# Shaping a nanobody against a DUF2171 protein

The surface covered by our nanobody had two sides. One was the target's glycine-rich N-terminal stretch, which led into a short helix bearing a leucine. The other was a strand of mostly small or nonpolar residues, bordered by charged side chains and a histidine.

The target was the DUF2171 domain-containing protein of Novosphingobium ginsenosidimutans: MGGEPGQQGSLGEQIREHMRVVDAEGTQIGTVDSFENDQIKLTRSGSSDGEHHYLPIDRVAGIEGETIRLHETGQSVFGNNGS

The starting nanobody, numbered sequentially rather than by an antibody scheme, was: QVQLVESGGGLVQAGGSLRLSCVVSGSISKMINGGWYRQAPGKQRELVAAINKRNHILYVDSVKGRFTISKDNAKKTVYLQMNSLKPEDTADYFCNLWVLGGGATNVWGQGTQVTVSS

Modelled complex:
Amino acid sequence: MGGEPGQQGSLGEQIREHMRVVDAEGTQIGTVDSFENDQIKLTRSGSSDGEHHYLPIDRVAGIEGETIRLHETGQSVFGNNGS
Amino acid sequence: QVQLVESGGGLVQAGGSLRLSCVVSGSISKMINGGWYRQAPGKQRELVAAINKRNHILYVDSVKGRFTISKDNAKKTVYLQMNSLKPEDTADYFCNLWVLGGGATNVWGQGTQVTVSS
Repeated sequence: MGGEPGQQGSLGEQIREHMRVVDAEGTQIGTVDSFENDQIKLTRSGSSDGEHHYLPIDRVAGIEGETIRLHETGQSVFGNNGS
Repeated sequence: QVQLVESGGGLVQAGGSLRLSCVVSGSISKMINGGWYRQAPGKQRELVAAINKRNHILYVDSVKGRFTISKDNAKKTVYLQMNSLKPEDTADYFCNLWVLGGGATNVWGQGTQVTVSS
């Protein structure tokens, strides 16, 4: 994953459509649709309720190639959809 | 600009230990994730361990139980304690810090070489 030493790179350019999102155990939980408002928007096609789910960026442990790895497992990785 | 400086690498015999440090210099608005990656010759850079602001920690399977990540917010430093080192741990180790400030960004250090001899 790119970036010169000592330089800041935009995560919006590094988090791209179609990247896989896996939980701490490597289980795929979704696919990136876009990066918006410091959240990863996941595609609806992998969603059990047919809605886009959002992951706050602070859930991400790192990026390896085309895979985004999270710190945790389970539904706690998502934000609350209710308001 | 923000800079990260790794230190603590070197040559060590198998079974030995090293402690890596990643010191942040310059201004940062808000750190959200600190991570260590490694890259051996001819291989892709891979995640090793990460710790976020809420102290959630990830280790990849190959280092779990041997490596410990920690941080000291007052010193703006992220550490990687590496125990029971093996030759396959030989790599250039890089710190990567994720920050919020005018958008979400990350920054890389220059790396510190770890060589584990058999």

Every structure and binding effect here came from computation, not measurement.

At the outset, the binder's CDR3 ran along target residues Q8 to L11, while CDR1, CDR2 and part of the framework surrounded the target's A61 and H71. Each variant was built on the best design so far, and its changes were kept only if predicted binding improved.

## I57L/W98I/A104L

Compared with the starting design, the binder carrying I57L/W98I/A104L showed essentially no change in predicted affinity. Binder W98 had spanned target L11, I57, V60, G62 and I63, whereas isoleucine reached only L11. Leucine at binder position 104 traded target F35 for D38 and I57, perhaps compensating. Binder position 57 merely grazed target H71 either way.

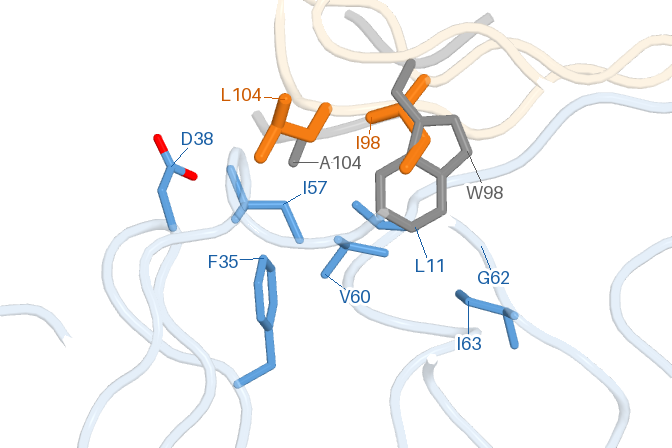
A104L and W98I near target L11, F35, D38 and I57, with old side chains gray, new ones orange and target residues blue. Dashes in these pictures mark polar contacts in a single prediction; some don't hold up in repeat predictions, and the text doesn't count them.

## R54E/A104H

The predicted effect of R54E/A104H was a large drop in target engagement relative to the starting design. Binder R54 had sat near the like-charged target R59, and binder A104 against target L11 and F35. No reliable arrangement emerged for the variant, so contacts could not tell us which change was responsible.

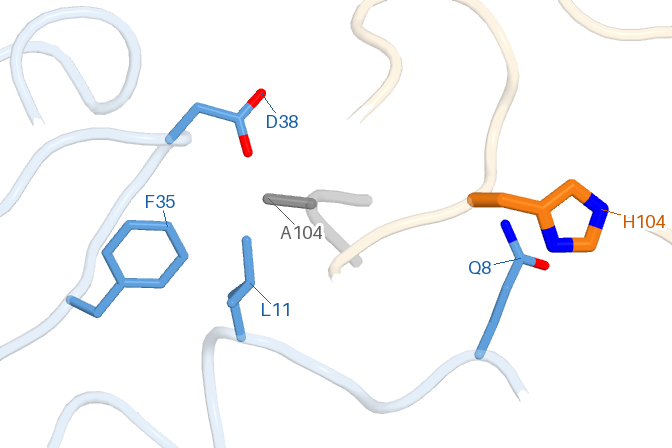
A104H laid onto the earlier pose, near target Q8, L11, F35 and D38.

## H56P/N106Q

With H56P/N106Q, the modelled interaction was severely undermined. Binder H56 had hydrogen-bonded to target E72, and binder N106 to target G9 and Q14. Proline may have distorted CDR2, or glutamine may have misplaced its amide, but the variant could not be positioned with confidence.

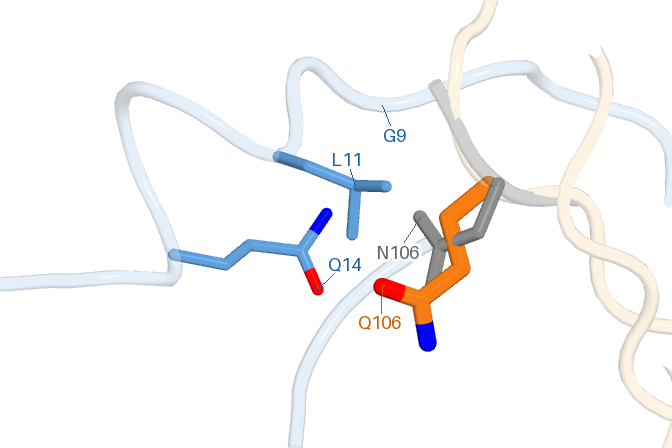
N106Q overlaid on the earlier pose, beside target G9, L11 and Q14.

## H56V/A104L/N106M

According to the model, H56V/A104L/N106M probably boosted affinity over the starting design. Binder L104 and M106 preserved the backbone hydrogen bonds to target L11 and G9 while setting larger nonpolar side chains against that leucine. Binder V56 gave up the hydrogen bond to target E72 but bonded through its backbone to H71, and binder R54 gained a salt bridge with target D58.

Better burial of target L11 was a plausible explanation, although no change was tested alone. All three were carried forward.

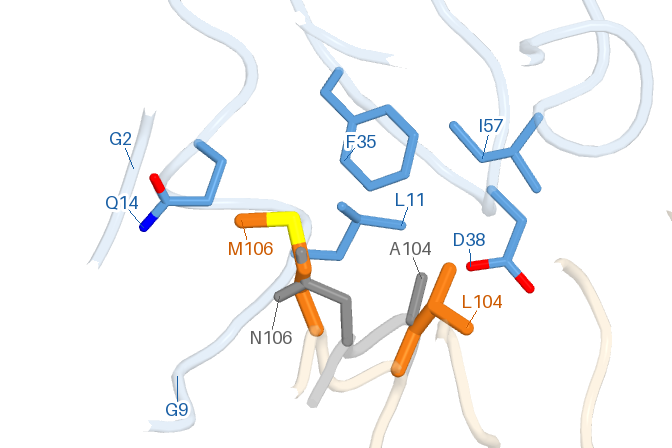
N106M and A104L among target G9, L11, Q14 and I57.

## T105N/M106H

Computationally, T105N/M106H bound far less favorably than the best design so far. Binder T105 had rested on target Q8, and binder M106 on target G2, L11 and Q14. There was no dependable new complex to inspect, though a rigid, polar histidine may have been a poor substitute for flexible methionine.

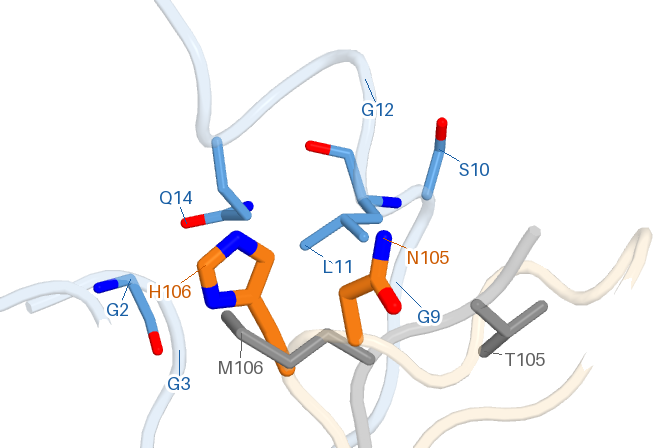
M106H and T105N superimposed on the earlier pose, near target G2, G9, L11 and Q14.

## N33T/R54Y/T105M

The N33T/R54Y/T105M variant was a weaker predicted binder than the best design so far. Threonine at binder position 33 lost asparagine's hydrogen bond to the target's A61 backbone, and binder Y54 replaced the salt bridge to target D58 with simple packing. Binder M105 touched target G9 as well as Q8, apparently too little to offset the polar losses.

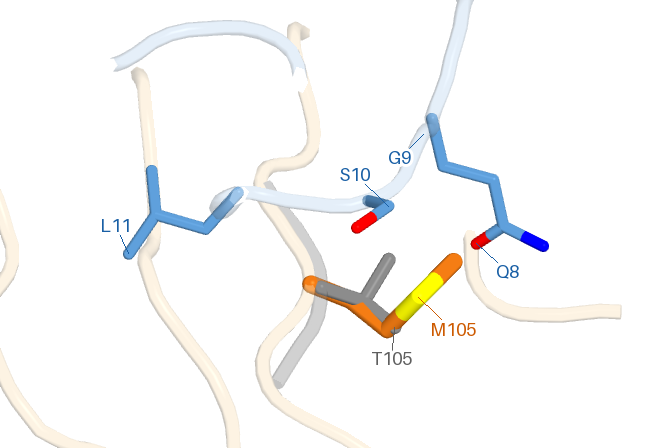
T105M beside target Q8, G9, S10 and L11.

## W98L/M106T

Against the best design so far, W98L/M106T showed a loss of predicted affinity. Of tryptophan's broad footprint, binder L98 retained only target V60. The nanobody shifted, with its T106 pairing with the backbone of target G12 and E13 instead of G9. This suggested that CDR3 side chains helped determine how the backbones lined up.

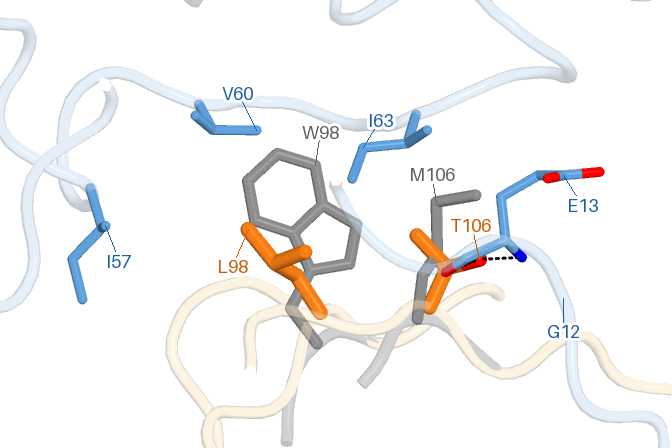
M106T and W98L near target G12, E13, V60 and I63, with the old binder laid onto the new pose.

## N33Y/L104F

For N33Y/L104F, computed engagement fell far below that of the best design so far. Binder N33 had bonded to the backbone of target A61, while binder L104 lay against target L11 and I57. Either aromatic ring might have crowded its site, but the prediction gave no trustworthy placement to confirm that.

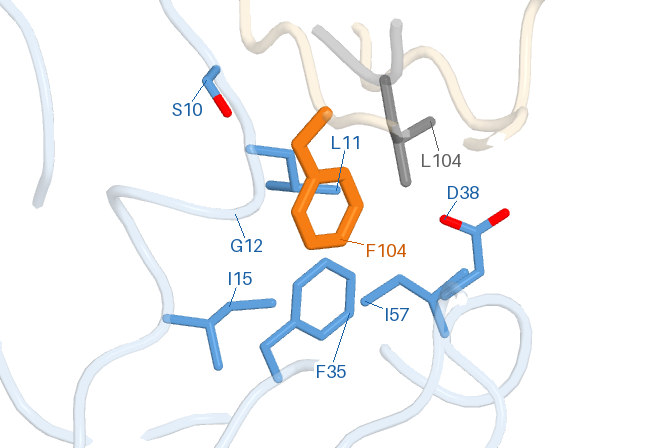
L104F laid onto the earlier pose, among target L11, I15, F35, D38 and I57.

## N33S/L58M/L104P

N33S/L58M/L104P greatly undermined the predicted interaction. Binder S33 bonded to target H71 rather than the A61 backbone, and binder M58 lost leucine's packing on target A61 and H71. Binder P104 kept a backbone bond to target L11 but exchanged I57 for F35 and D38. Hydrogen bonds from binder N52 and W108 also disappeared, suggesting that both sides of the interface had loosened.

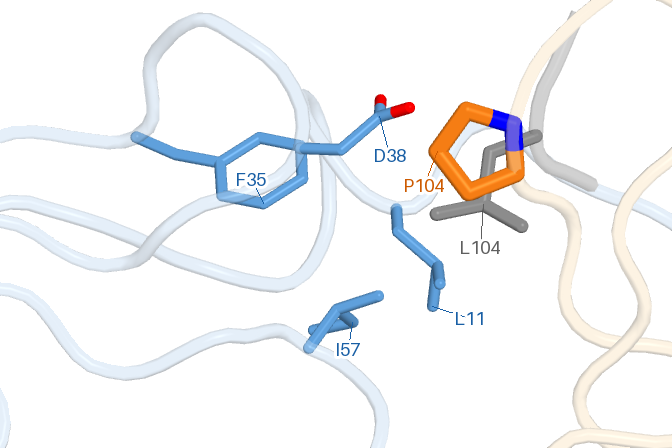
L104P beside target L11, F35, D38 and I57.

## R54T/L104K

Per the model, R54T/L104K probably lowered affinity relative to the best design so far. Binder T54 lost the salt bridge to target D58 and made no lasting contact. Binder K104 formed a new bridge to target D38 but left target I57. The new charge pair apparently did not repay those losses.

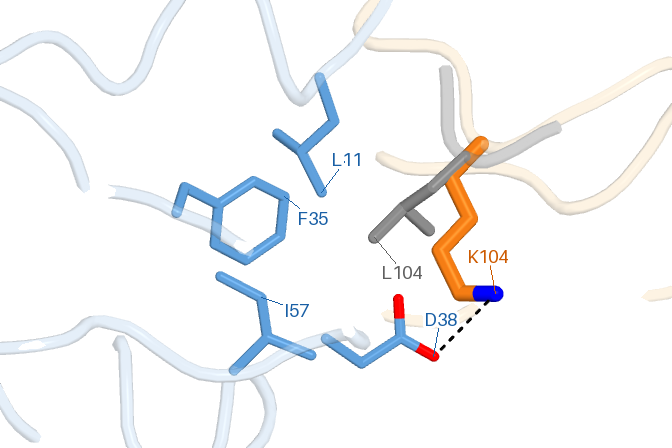
L104K with target L11, F35, D38 and I57.

## L58F/W98I

In the computation, L58F/W98I bound more favorably than the best design so far. Binder F58 met the same target residues as leucine had, A24, A61, R69 and H71, perhaps covering them more fully with its flat ring. Binder I98 retained only target L11, but binder M106 now reached target I63, previously touched by the tryptophan. Binder V2 also gained a backbone hydrogen bond to target Q8.

The contributions of the two changes could not be separated, and both were carried forward.

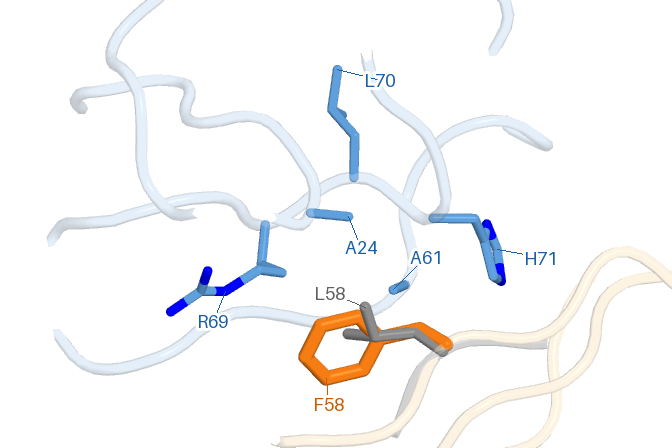
L58F among target A24, A61, R69, L70 and H71.

## I57L/L100R

The I57L/L100R variant was about level with the best design so far in predicted binding. Binder position 57 still only brushed target H71. Binder R100 formed a salt bridge with target D38, where leucine had made no stable contact. The cost of stripping water from those charges may have cancelled their attraction.

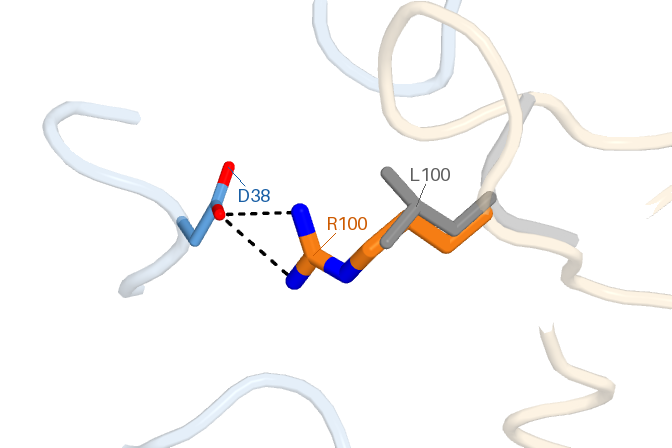
L100R and target D38.

## N33F/K53Y/V56K

Compared with the best design so far, N33F/K53Y/V56K showed a large loss of predicted affinity. Binder K53 had leaned on target D58, and binder V56 on target H71 and E72. Phenylalanine could not supply the side-chain hydrogen bonds of binder N33 to target A61 and H71, a possible cause, although the variant's position remained unresolved.

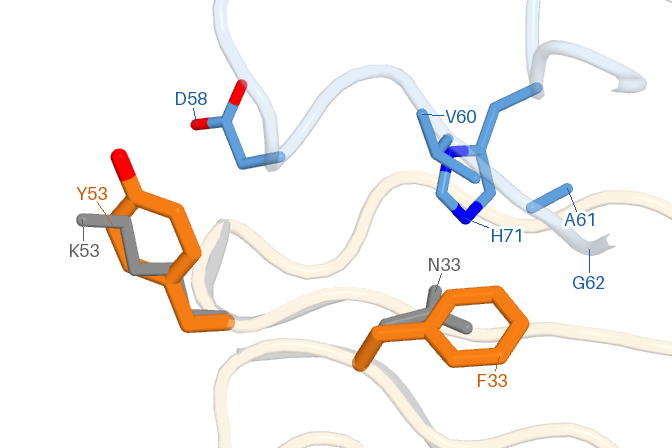
N33F and K53Y overlaid on the earlier pose, near target D58, A61 and H71.

## A50Q/N52Q/I57H

The effect of A50Q/N52Q/I57H was sharply reduced engagement in the model. Binder A50 had fitted against target A61, binder N52 had bonded to the target's D58 backbone, and binder I57 had been peripheral. No convincing complex emerged, but the longer glutamines may have overfilled a close-fitting region.

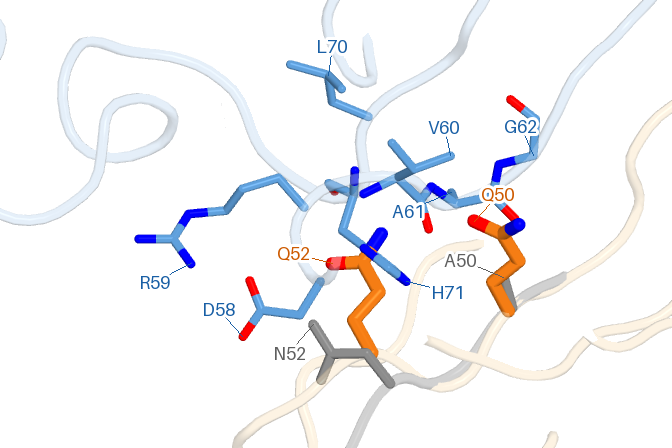
N52Q and A50Q superimposed on the earlier pose, near target D58, A61 and H71.

## R54Y/V56A/T105E

R54Y/V56A/T105E left the predicted strength of the interaction essentially undisturbed. Binder Y54 lay against target D58 without the salt bridge, while binder A56 lost target E72 but gained a backbone bond to H71. Binder E105 kept threonine's contacts with target Q8 and G9. In this combination, at least, the salt bridge seemed dispensable.

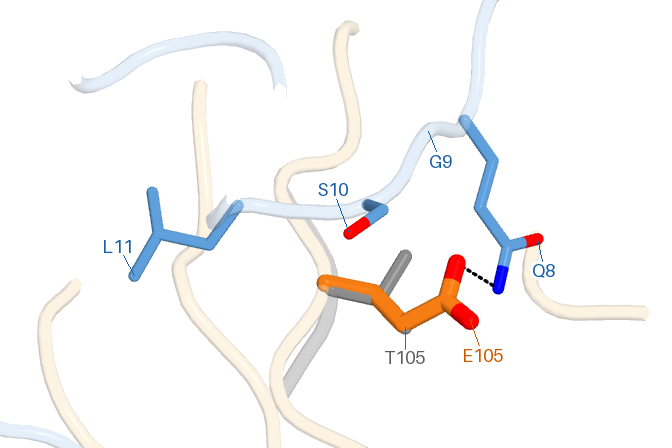
T105E alongside target Q8, G9, S10 and L11.

## N33T/R54Y/I57L

The model indicated that N33T/R54Y/I57L probably lowered affinity relative to the best design so far. Binder T33 bonded to the backbone of target V60, giving up the bonds to A61 and H71. Binder Y54 again lacked the salt bridge, and binder L57 stayed marginal. Since R54Y and I57L had each appeared in neutral variants, N33T was the likeliest cause, though it was not isolated.

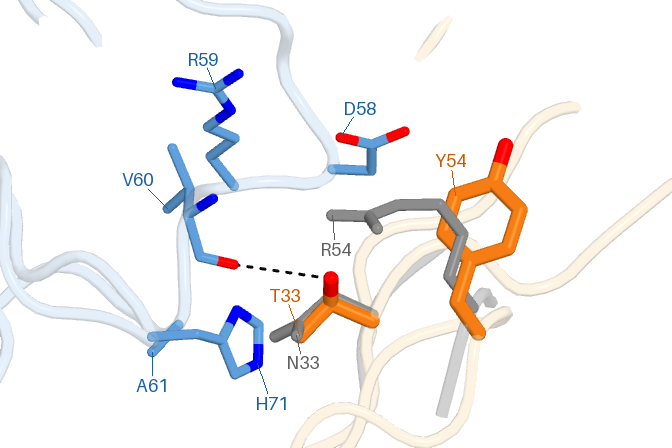
N33T and R54Y with target D58, R59, V60, A61 and H71.

## N33T/T105L/M106Q

Computationally, N33T/T105L/M106Q bound less favorably than the best design so far. Binder T33 hardly reached the target, and the nanobody shifted. Its L105 met target Q14 instead of Q8 and G9, while its Q106 bonded to target E13, losing the G9 backbone pairing and L11 packing. Either the lost asparagine or the displaced CDR3 could have accounted for the decline.

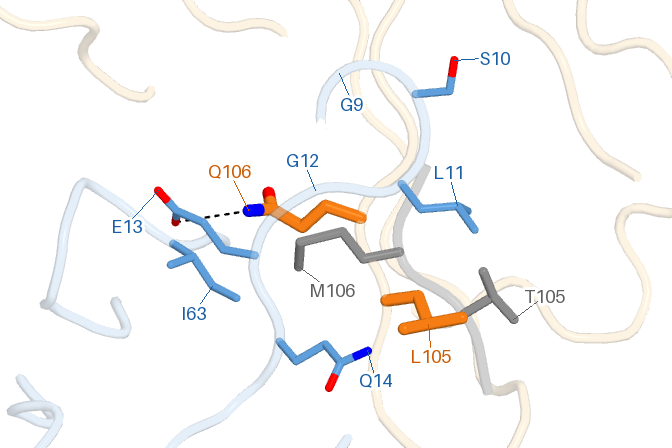
M106Q and T105L near target G9, L11, E13, Q14 and I63.

## H56V/L58F/W98I/A104L/N106M

The best design overall combined H56V/A104L/N106M with L58F/W98I. It had a confidently modelled interface and was predicted to bind better than the starting nanobody.

Its sequence was: QVQLVESGGGLVQAGGSLRLSCVVSGSISKMINGGWYRQAPGKQRELVAAINKRNVIFYVDSVKGRFTISKDNAKKTVYLQMNSLKPEDTADYFCNLIVLGGGLTMVWGQGTQVTVSS

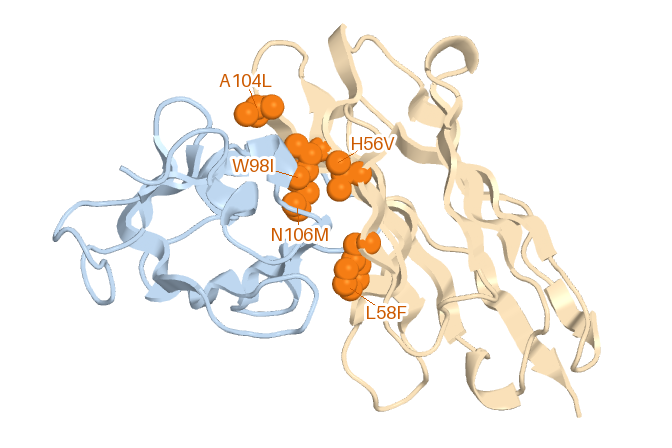
The whole final complex, with the target pale blue, the binder pale orange and the side chains of H56V/L58F/W98I/A104L/N106M as orange spheres.

So what did this target want? Along its N-terminal stretch, the predictions favored backbone pairing of binder positions 104 and 106 with target L11 and G9, with nonpolar binder I98, L104 and M106 gathered around that leucine. Framework W108 of the binder covered the target's G2, G3 and P5. Around target A61 and H71, they favored a close fit from the binder: hydrogen-bonding asparagines at 33 and 52, a small alanine at 50, leucine at 47 and an aromatic ring at 58.

Binder positions 54, 56, 57 and 105 tolerated some substitutions, and added salt bridges to target D38 brought no net predicted gain. The predictions argued against replacing binder N33, lengthening binder A50 and N52 together, putting polar residues in place of binder M106, or placing rings or lysine at binder position 104. Because the changes always came in groups, each of these preferences remained an inference.